# Reading a nanobody's grip on a ryanodine receptor Ryr domain

## The surface the binder covers

The target is a Ryanodine receptor Ryr domain-containing protein, of which the sequence here may be a single domain. The binder is a nanobody, a small one-domain antibody fragment that usually holds its target with three loops. Residues are numbered straight along each chain, not by an antibody scheme.

Target sequence: MPVDWVARICHEANRAVQALTNDPAPSPAWEDAPEWQRESAVAGVETARSGATPEQLHESWRAHKEADGWTYGDVKDADAKTHPCLVPYGELPAEQRAKDAIFHAIVRAVS

Starting binder sequence: EVQLVESGGGVVQPGGSLRLSCVASRITSGKYVMAWYRQTPGNQRDWLATISNIGYTVYADSVKGRFTVSRDNAKNTVYLQMNSLRPEDTALYYCRDLSHSYWGQGTLVTVSS

Predicted structure:
Amino acid sequence: MPVDWVARICHEANRAVQALTNDPAPSPAWEDAPEWQRESAVAGVETARSGATPEQLHESWRAHKEADGWTYGDVKDADAKTHPCLVPYGELPAEQRAKDAIFHAIVRAVS
Amino acid sequence: EVQLVESGGGVVQPGGSLRLSCVASRITSGKYVMAWYRQTPGNQRDWLATISNIGYTVYADSVKGRFTVSRDNAKNTVYLQMNSLRPEDTALYYCRDLSHSYWGQGTLVTVSS
Repeated sequence: MPVDWVARICHEANRAVQALTNDPAPSPAWEDAPEWQRESAVAGVETARSGATPEQLHESWRAHKEADGWTYGDVKDADAKTHPCLVPYGELPAEQRAKDAIFHAIVRAVS
Repeated sequence: EVQLVESGGGVVQPGGSLRLSCVASRITSGKYVMAWYRQTPGNQRDWLATISNIGYTVYADSVKGRFTVSRDNAKNTVYLQMNSLRPEDTALYYCRDLSHSYWGQGTLVTVSS
């Protein structure tokens, strides 16, 4: 299956989770999503195909953000460099771990 | 089509270091996700490390802290720096273009006492 088709499926699955959990900042539909968001989803699929686990990907992202001066904060704030997911993988909220697990399950199933 | 050429393999003693290179042709610089794998005879290829199009790296537990992946977009080249090599690191090493699932031909690393 082409990477962009897989990325679209993952994007729309995430939107379904956002709707169920009343996410205050839901993503737009794939067709309306900005190019950076589509490219991010495609790169995410490519990276997940390599064999990395959700935990390995999270810890890599966290290490990168921390090296760039980001710290934990209750709200994502690019000016303050805070992010609520800057915690060890096992301390992530269950809904965030579920989103990550669904993403990887889709990539494995259709790859 | 994308072509990938690995190089830099050779024979080293335990504790030694090697730097592998993967040169990609016919690929837009900075827009590809690359990964390194290794394979021993009779086994599937094991994932080792990935570098994203924006430079994020992730490592398999077996090599984390010993191996470092990097890229030089001007040369369309991805590198694997392997330190503290062990006999169990002996394998054929491949790079892979994760956008198109292309593989190189591999470069052999032998770690022997």

The binder lies over two helical stretches of the target and the short turn between them. On the first stretch it meets Glu46, Arg49 and Ser50, at the turn Gly51 and Ala52, and on the second Gln56, Leu57, Ser60, Trp61 and His64. The surface is mixed: acidic at Glu46, small and polar at the serines, aromatic at Trp61 and His64.

The binder's first loop supplies Val33, which sits against the target's Glu46. The second supplies Thr50, Tyr56, Thr57 and Val58, and the third Leu98 and Ser99. Tyr37 and Trp47, from the framework, cover the target's Ser50 and the turn.

Every structure and every binding effect described here is computed, not measured in a laboratory.

Each round changes the best design so far and compares the result with it.

## The second loop, over the target's Ser50 and Ser60

Q: Thr57 of the binder makes a hydrogen bond from its backbone to the target's Ser60. How is the predicted favourability of binding affected by p.Thr57Pro?

A: It is essentially unaffected, so the best design so far stays as it was. Pro57 only grazes the target's Ser60, and the hydrogen bond is gone. That bond therefore seems to contribute little to the prediction.

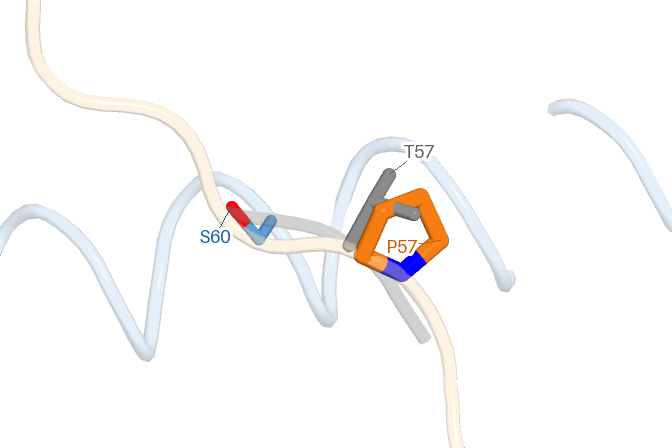
Close-up of p.Thr57Pro by the target's Ser60, with the old side chain gray, the new one orange and the target's residues blue. Dashes in these pictures mark polar contacts in a single prediction; the description keeps to bonds found in a majority of the models.

Q: Thr50 of the binder rests on the target's Ser50 and hydrogen-bonds to it. Does p.Thr50Gly make this a better binder?

A: No, a far worse one by prediction, and the change is dropped. The modelling no longer settles on a reliable way for the two proteins to dock, so no new contacts can be read. Glycine has no side chain with which to replace threonine's contact and hydrogen bond, which probably matters here.

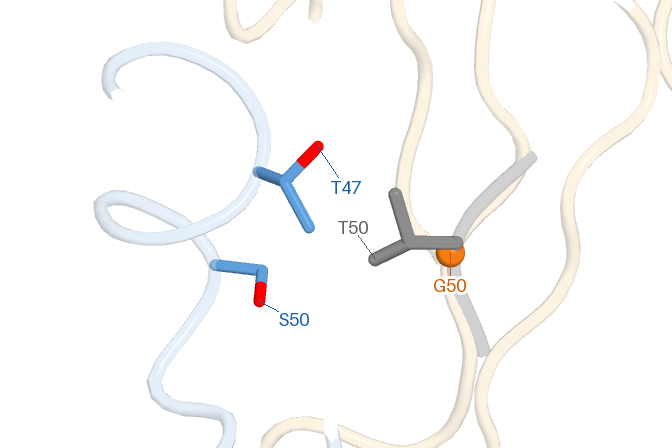
Close-up of p.Thr50Gly with the target's Thr47 and Ser50.

Q: Position 57 still holds threonine, with its backbone hydrogen bond to the target's Ser60. Is the binder improved by p.Thr57Gly?

A: It appears so: predicted binding is plainly better, and this variant becomes the best design so far. Gly57 merely brushes the target's Ser60, while Asn53 of the binder now rests on the target's Ala43. Perhaps the spot favors having no side chain, though the contacts at position 57 don't show why.

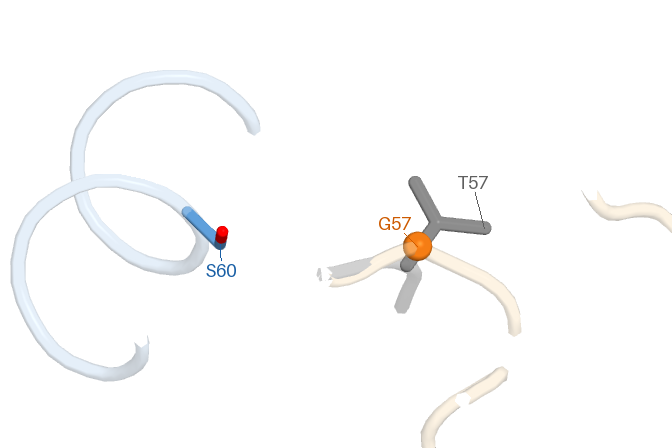
Close-up of p.Thr57Gly by the target's Ser60.

Q: Tyr59 of the binder sits at the edge of the interface, just reaching the target's Gln56. Should the p.Tyr59Thr variant be considered a downgrade from the best design so far?

A: Yes, a large downgrade in the prediction, and Tyr59 is kept. Thr59 has the same glancing contact with the target's Gln56, so the contacts don't explain the loss.

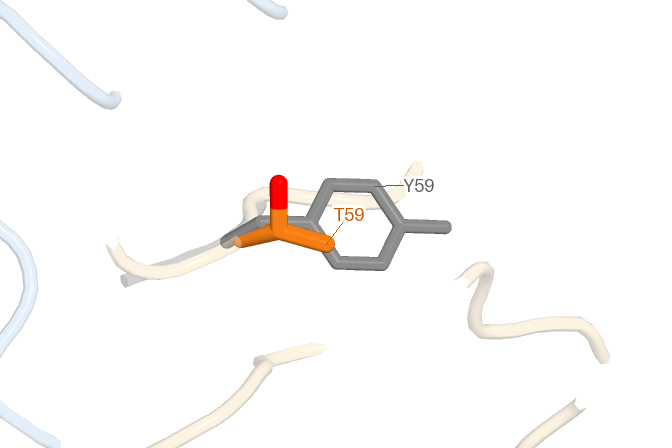
Close-up of p.Tyr59Thr, where no target residue is close enough to be drawn.

## The third loop at Glu46, and the second loop towards His64

Q: Ser99 of the binder hydrogen-bonds to the target's Glu46. Does p.Ser99Thr undermine what the best design so far already does well?

A: Yes, predicted binding is plainly worse, and serine stays. Thr99 keeps the hydrogen bond to the target's Glu46, so losing that bond is not the cause. Threonine is larger by one methyl group, and the extra bulk may fit less well.

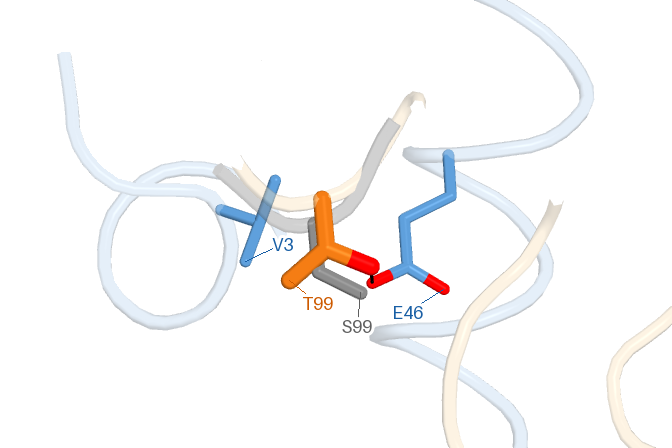
Close-up of p.Ser99Thr with the target's Val3 and Glu46.

Q: Tyr56 of the binder lies against the target's Ser60, Trp61 and His64. If the binder carried p.Tyr56His, would its binding to the target get stronger?

A: No, it is predicted to weaken greatly, and the change is not kept. His56 still touches all three residues and even gains hydrogen bonds to the target's Ser60, through both its side chain and its backbone. Asn53 loses its contact with the target's Ala43. One possible reason is that histidine is smaller and more polar than tyrosine, and the new bonds don't make up for it.

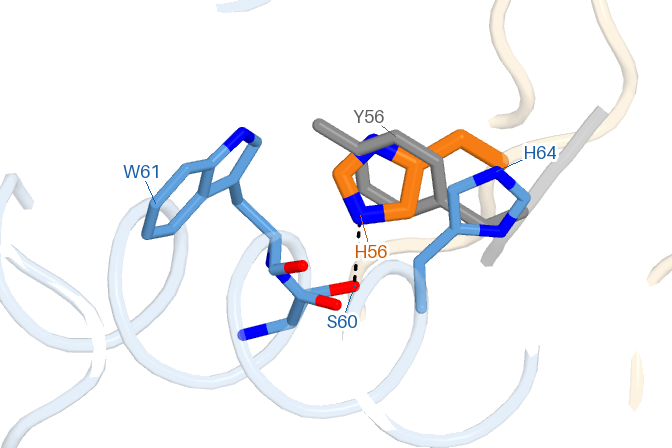
Close-up of p.Tyr56His with the target's Ser60, Trp61 and His64.

Q: Ile54 of the binder, in the second loop, only skims the target's His64. How is predicted binding affected by p.Ile54Tyr?

A: It goes down, plainly, and isoleucine stays. Tyr54 finds no lasting contact on the target. The larger ring may simply have no good place to settle here.

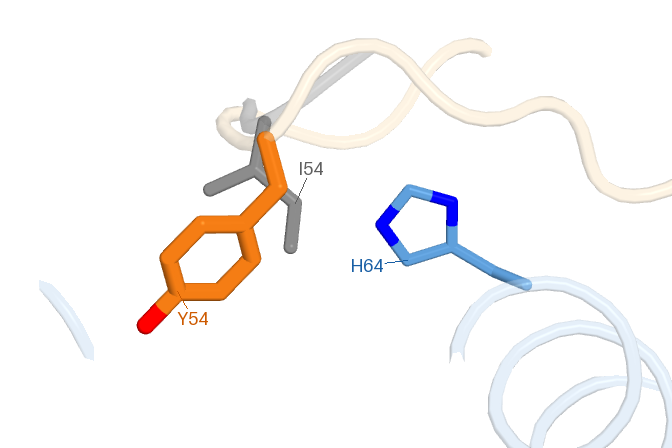
Close-up of p.Ile54Tyr by the target's His64.

Q: Leu98 of the binder, in the third loop, sits against the target's Glu46 and Ser50. Does p.Leu98Val make this a better binder?

A: No, the prediction is about the same, and the best design so far keeps Leu98. Val98 covers the same two residues. Elsewhere, Thr50 gains a contact with the target's Thr47 and Asn53 loses the one with Ala43. Valine is slightly smaller but just as apolar, which may be why it is tolerated.

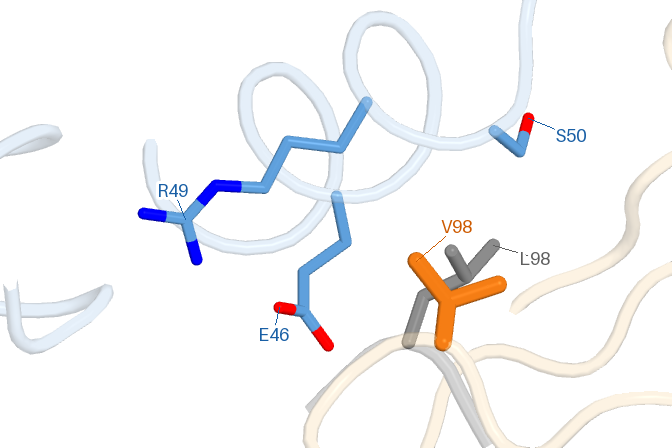
Close-up of p.Leu98Val with the target's Glu46, Arg49 and Ser50.

Q: Tyr56 is still in place against the target's Ser60, Trp61 and His64. Is the binder improved by p.Tyr56Ile?

A: It appears not; predicted binding plainly worsens, and tyrosine remains. Ile56 holds on to the target's His64 alone, and Asn53 again leaves Ala43. The shorter side chain probably covers too little of the surface.

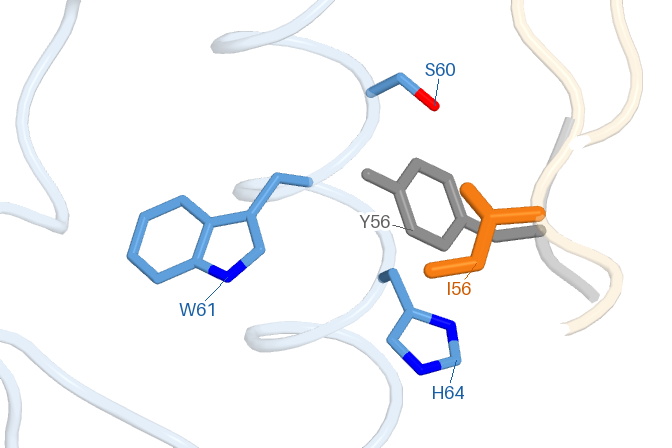
Close-up of p.Tyr56Ile with the target's Ser60, Trp61 and His64.

## The first and third loops at Glu46, and the second loop beside them

Q: Val33 of the binder rests on the target's Ala43 and Glu46, and Leu98 on Glu46 and Ser50. Should a variant with both p.Val33Arg and p.Leu98Asn be considered a downgrade from the best design so far?

A: Yes, a large one by prediction, and neither change is kept. No trustworthy docked arrangement emerges, so there are no contacts to compare. Two apolar side chains give way to polar ones, one of them charged, which may suit this spot poorly. The round can't say which change does the harm.

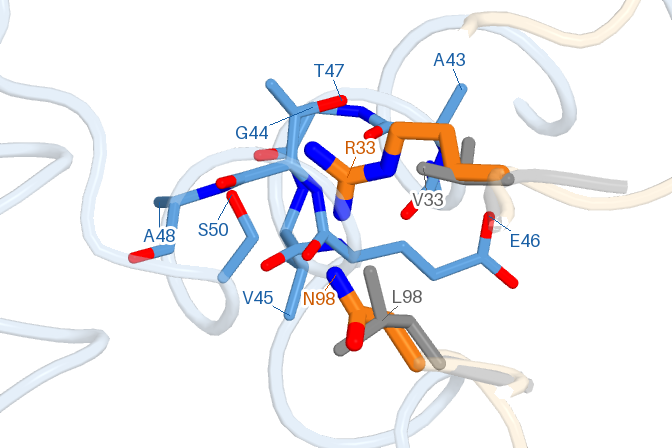
Close-up of p.Val33Arg with p.Leu98Asn, laid onto the earlier design's pose, near target residues including Ala43, Glu46 and Ser50.

Q: Tyr56 again faces the target's Ser60, Trp61 and His64. Does p.Tyr56Leu undermine what the best design so far already does well?

A: No, it keeps pace: predicted binding is about the same, and the design stays as it was. Leu56 touches all three residues, though Asn53 loses Ala43. A bulky apolar side chain seems able to stand in for the aromatic ring.

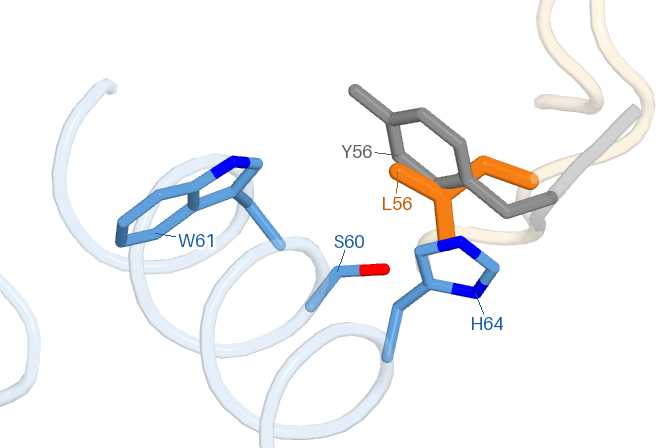
Close-up of p.Tyr56Leu with the target's Ser60, Trp61 and His64.

Q: Gly57, now part of the best design so far, barely reaches the target's Ser60. If the binder carried p.Gly57Ser, would its binding get stronger?

A: No, it is predicted to weaken greatly, and glycine stays. Ser57 restores the backbone hydrogen bond to the target's Ser60, and Thr50 gains a contact with Thr47, while Asn53 loses Ala43. The contacts don't account for so large a drop, but they show again that this hydrogen bond is no guide to the outcome.

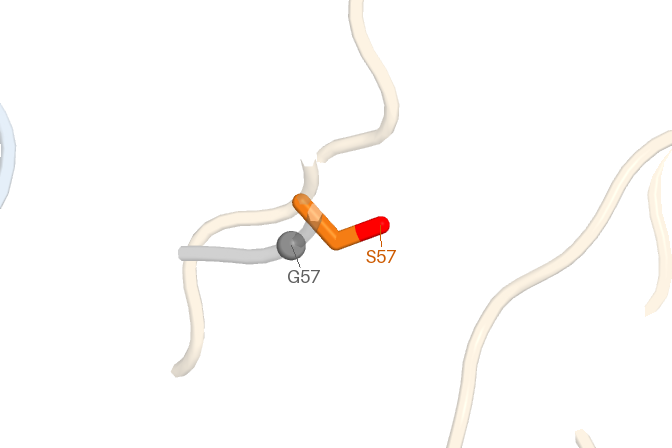
Close-up of p.Gly57Ser, where no target residue is close enough to be drawn.

Q: Asn53 of the binder rests on the target's Ala43. How is predicted binding affected by p.Asn53Tyr?

A: It goes down, plainly, and asparagine is kept. Tyr53 still rests on the target's Ala43, so the listed contact doesn't explain the loss. The much larger side chain may be hard to accommodate.

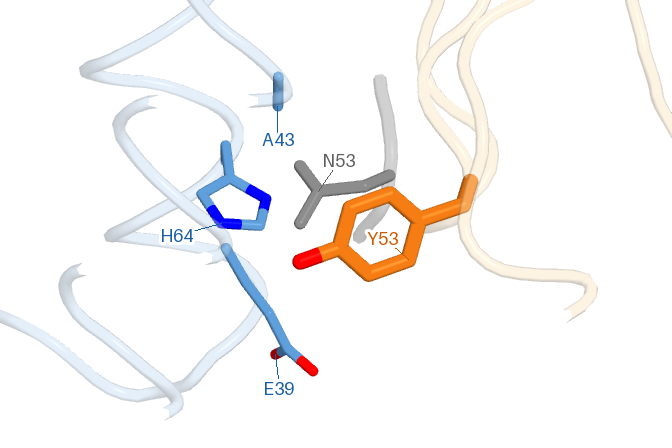
Close-up of p.Asn53Tyr with the target's Glu39, Ala43 and His64.

## The centre, around Glu46

Q: Leu98 of the binder still covers the target's Glu46 and Ser50. Does p.Leu98Lys make this a better binder?

A: No, a far worse one by prediction, and leucine remains. The model offers no dependable docking, so new contacts can't be judged. Lysine's positive charge might be expected to suit the acidic Glu46, but a charged side chain probably fits poorly where an apolar one sat.

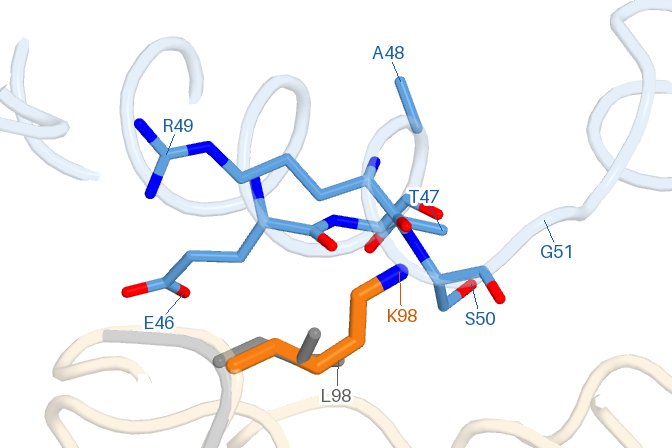
Close-up of p.Leu98Lys, laid onto the earlier design's pose, near target residues including Glu46, Arg49 and Ser50.

Q: Val33 of the binder sits against the target's Ala43 and Glu46. Is the binder improved by p.Val33Ile?

A: It appears not; predicted binding worsens greatly, and valine stays. The whole binder shifts, and Ile33 leaves the target's Glu46 for Ser40 and Ala43. New hydrogen bonds form elsewhere, but Trp47 loses its contacts with Gly51 and Gln56. Isoleucine's slightly greater size may be enough to disturb the fit.

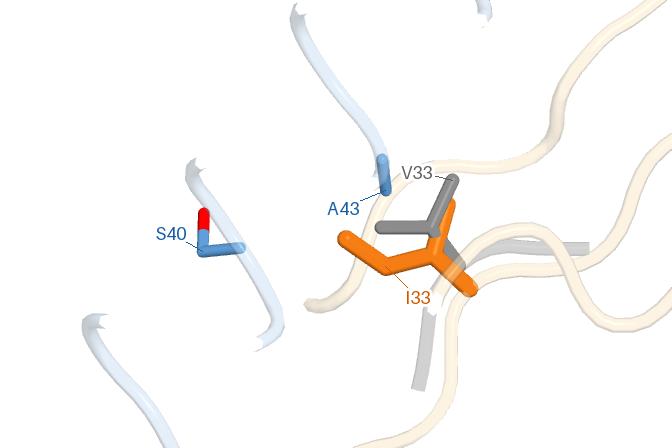
Close-up of p.Val33Ile, with the old binder laid onto the new pose, by the target's Ser40 and Ala43.

Q: Val33 is still there, touching the target's Ala43 and Glu46. Should the p.Val33Thr variant be considered a downgrade from the best design so far?

A: No, an upgrade: predicted binding is plainly better, and this becomes the best design so far. Thr33 rests on the target's Glu46 and hydrogen-bonds to it. Around it, Lys31 forms a salt bridge with the target's Glu35, Trp47 hydrogen-bonds to Ser50, and Thr50 touches Thr47, though Asn53 loses Ala43. Threonine is close to valine in size but carries a hydroxyl group, which likely suits the acidic Glu46.

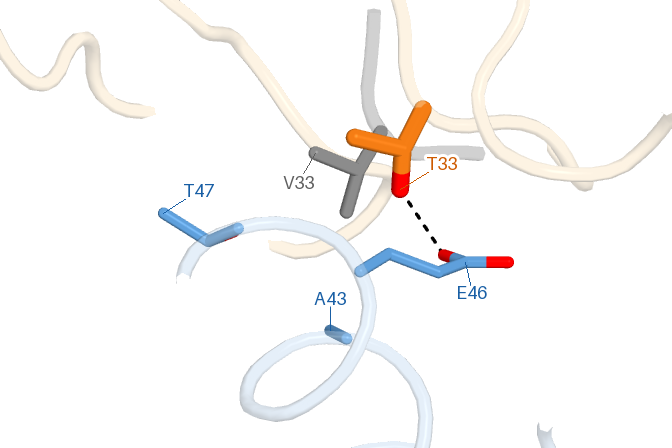
Close-up of p.Val33Thr with the target's Ala43, Glu46 and Thr47.

## The second loop, and its neighbor in the third

Q: Tyr56 of the binder lies on the target's Ser60, Trp61 and His64. Does p.Tyr56Arg undermine what the best design so far already does well?

A: Yes, severely, according to the prediction, and tyrosine stays. The docking becomes too uncertain to read contacts from. A positively charged side chain is probably a poor substitute for an aromatic one on this patch.

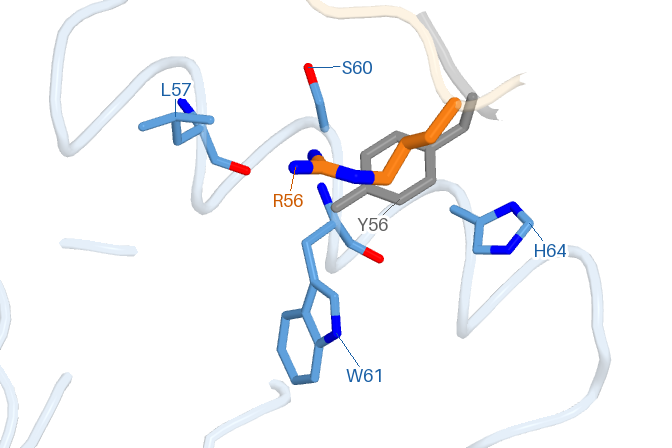
Close-up of p.Tyr56Arg, laid onto the earlier design's pose, with the target's Leu57, Ser60, Trp61 and His64.

Q: Thr50 of the binder touches the target's Thr47 and Ser50 and hydrogen-bonds to Ser50, while Val58 covers Thr47, Gln56, Leu57 and Ser60. If the binder carried both p.Thr50Ala and p.Val58Ile, would its binding get stronger?

A: No, it is predicted to weaken greatly, and both changes are dropped. Ala50 just grazes the target's Ser50, and Ile58 loses Gln56. The salt bridge from Lys31 and the hydrogen bond from Trp47 vanish too. Alanine's side chain can't form hydrogen bonds, which may contribute, but the two changes can't be separated.

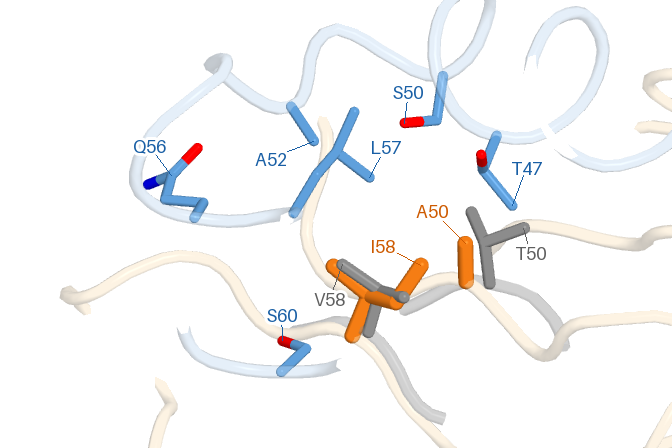
Close-up of p.Thr50Ala with p.Val58Ile, by target residues including Thr47, Ser50, Gln56 and Ser60.

Q: Ile54 of the binder now rests on the target's Ala43, and Leu98 on Glu46, Arg49 and Ser50. How is predicted binding affected by p.Ile54Leu together with p.Leu98Val?

A: It goes up, plainly, and the pair becomes the best design so far. Leu54 reaches the target's Ser40 as well as Ala43, while Val98 keeps Glu46 and Ser50 but gives up Arg49. Leucine's different branching may let it cover more here. The valine change alone was neutral in an earlier background, which hints at Leu54 without proving its role.

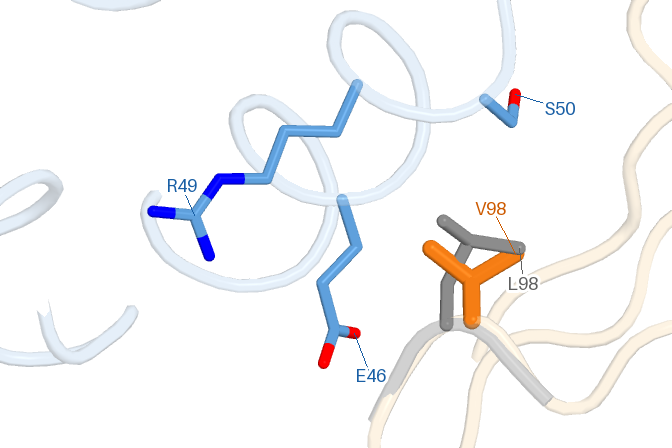
Close-up of p.Leu98Val with the target's Glu46, Arg49 and Ser50.

## What this target wants from a binder

The rounds end with this design, which carries p.Val33Thr, p.Ile54Leu, p.Thr57Gly and p.Leu98Val and is predicted to bind far better than the start.

Final binder sequence: EVQLVESGGGVVQPGGSLRLSCVASRITSGKYTMAWYRQTPGNQRDWLATISNLGYGVYADSVKGRFTVSRDNAKNTVYLQMNSLRPEDTALYYCRDVSHSYWGQGTLVTVSS

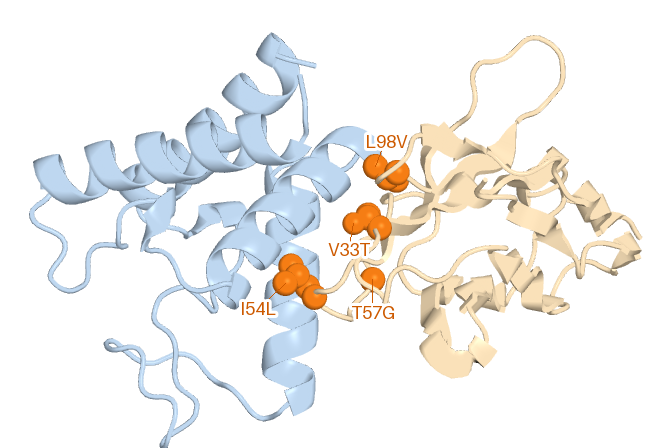
The whole final complex, with the target pale blue, the binder pale orange and the side chains that differ from the start as orange spheres.

At the centre, the predictions favor a small side chain with a hydroxyl group at position 33, facing the target's Glu46. Isoleucine there fares far worse. Ser99 also bonds to Glu46, and even threonine is a step down. Position 98 wants a modest apolar side chain: leucine and valine both serve, lysine does not, and asparagine failed only in company with another change.

Over the target's Ser50, threonine at position 50 looks important. Glycine fares badly, and so does alanine, though only alongside a change at Val58. Over Ser60, Trp61 and His64, position 56 wants a broad side chain, either tyrosine or leucine. Isoleucine covers too little, while histidine and arginine are predicted to be much worse.

Near the target's Ser40 and Ala43, leucine at position 54 looks promising, with some doubt because it arrived with another change. Tyrosine is disfavored at both 53 and 54. Position 57 favors glycine, and Tyr59 is best left alone, though the contacts explain neither preference.

The broader lesson is to match size and polarity to each spot before counting hydrogen bonds. Histidine at 56 and serine at 57 both gained such bonds, and both were predicted to bind far worse.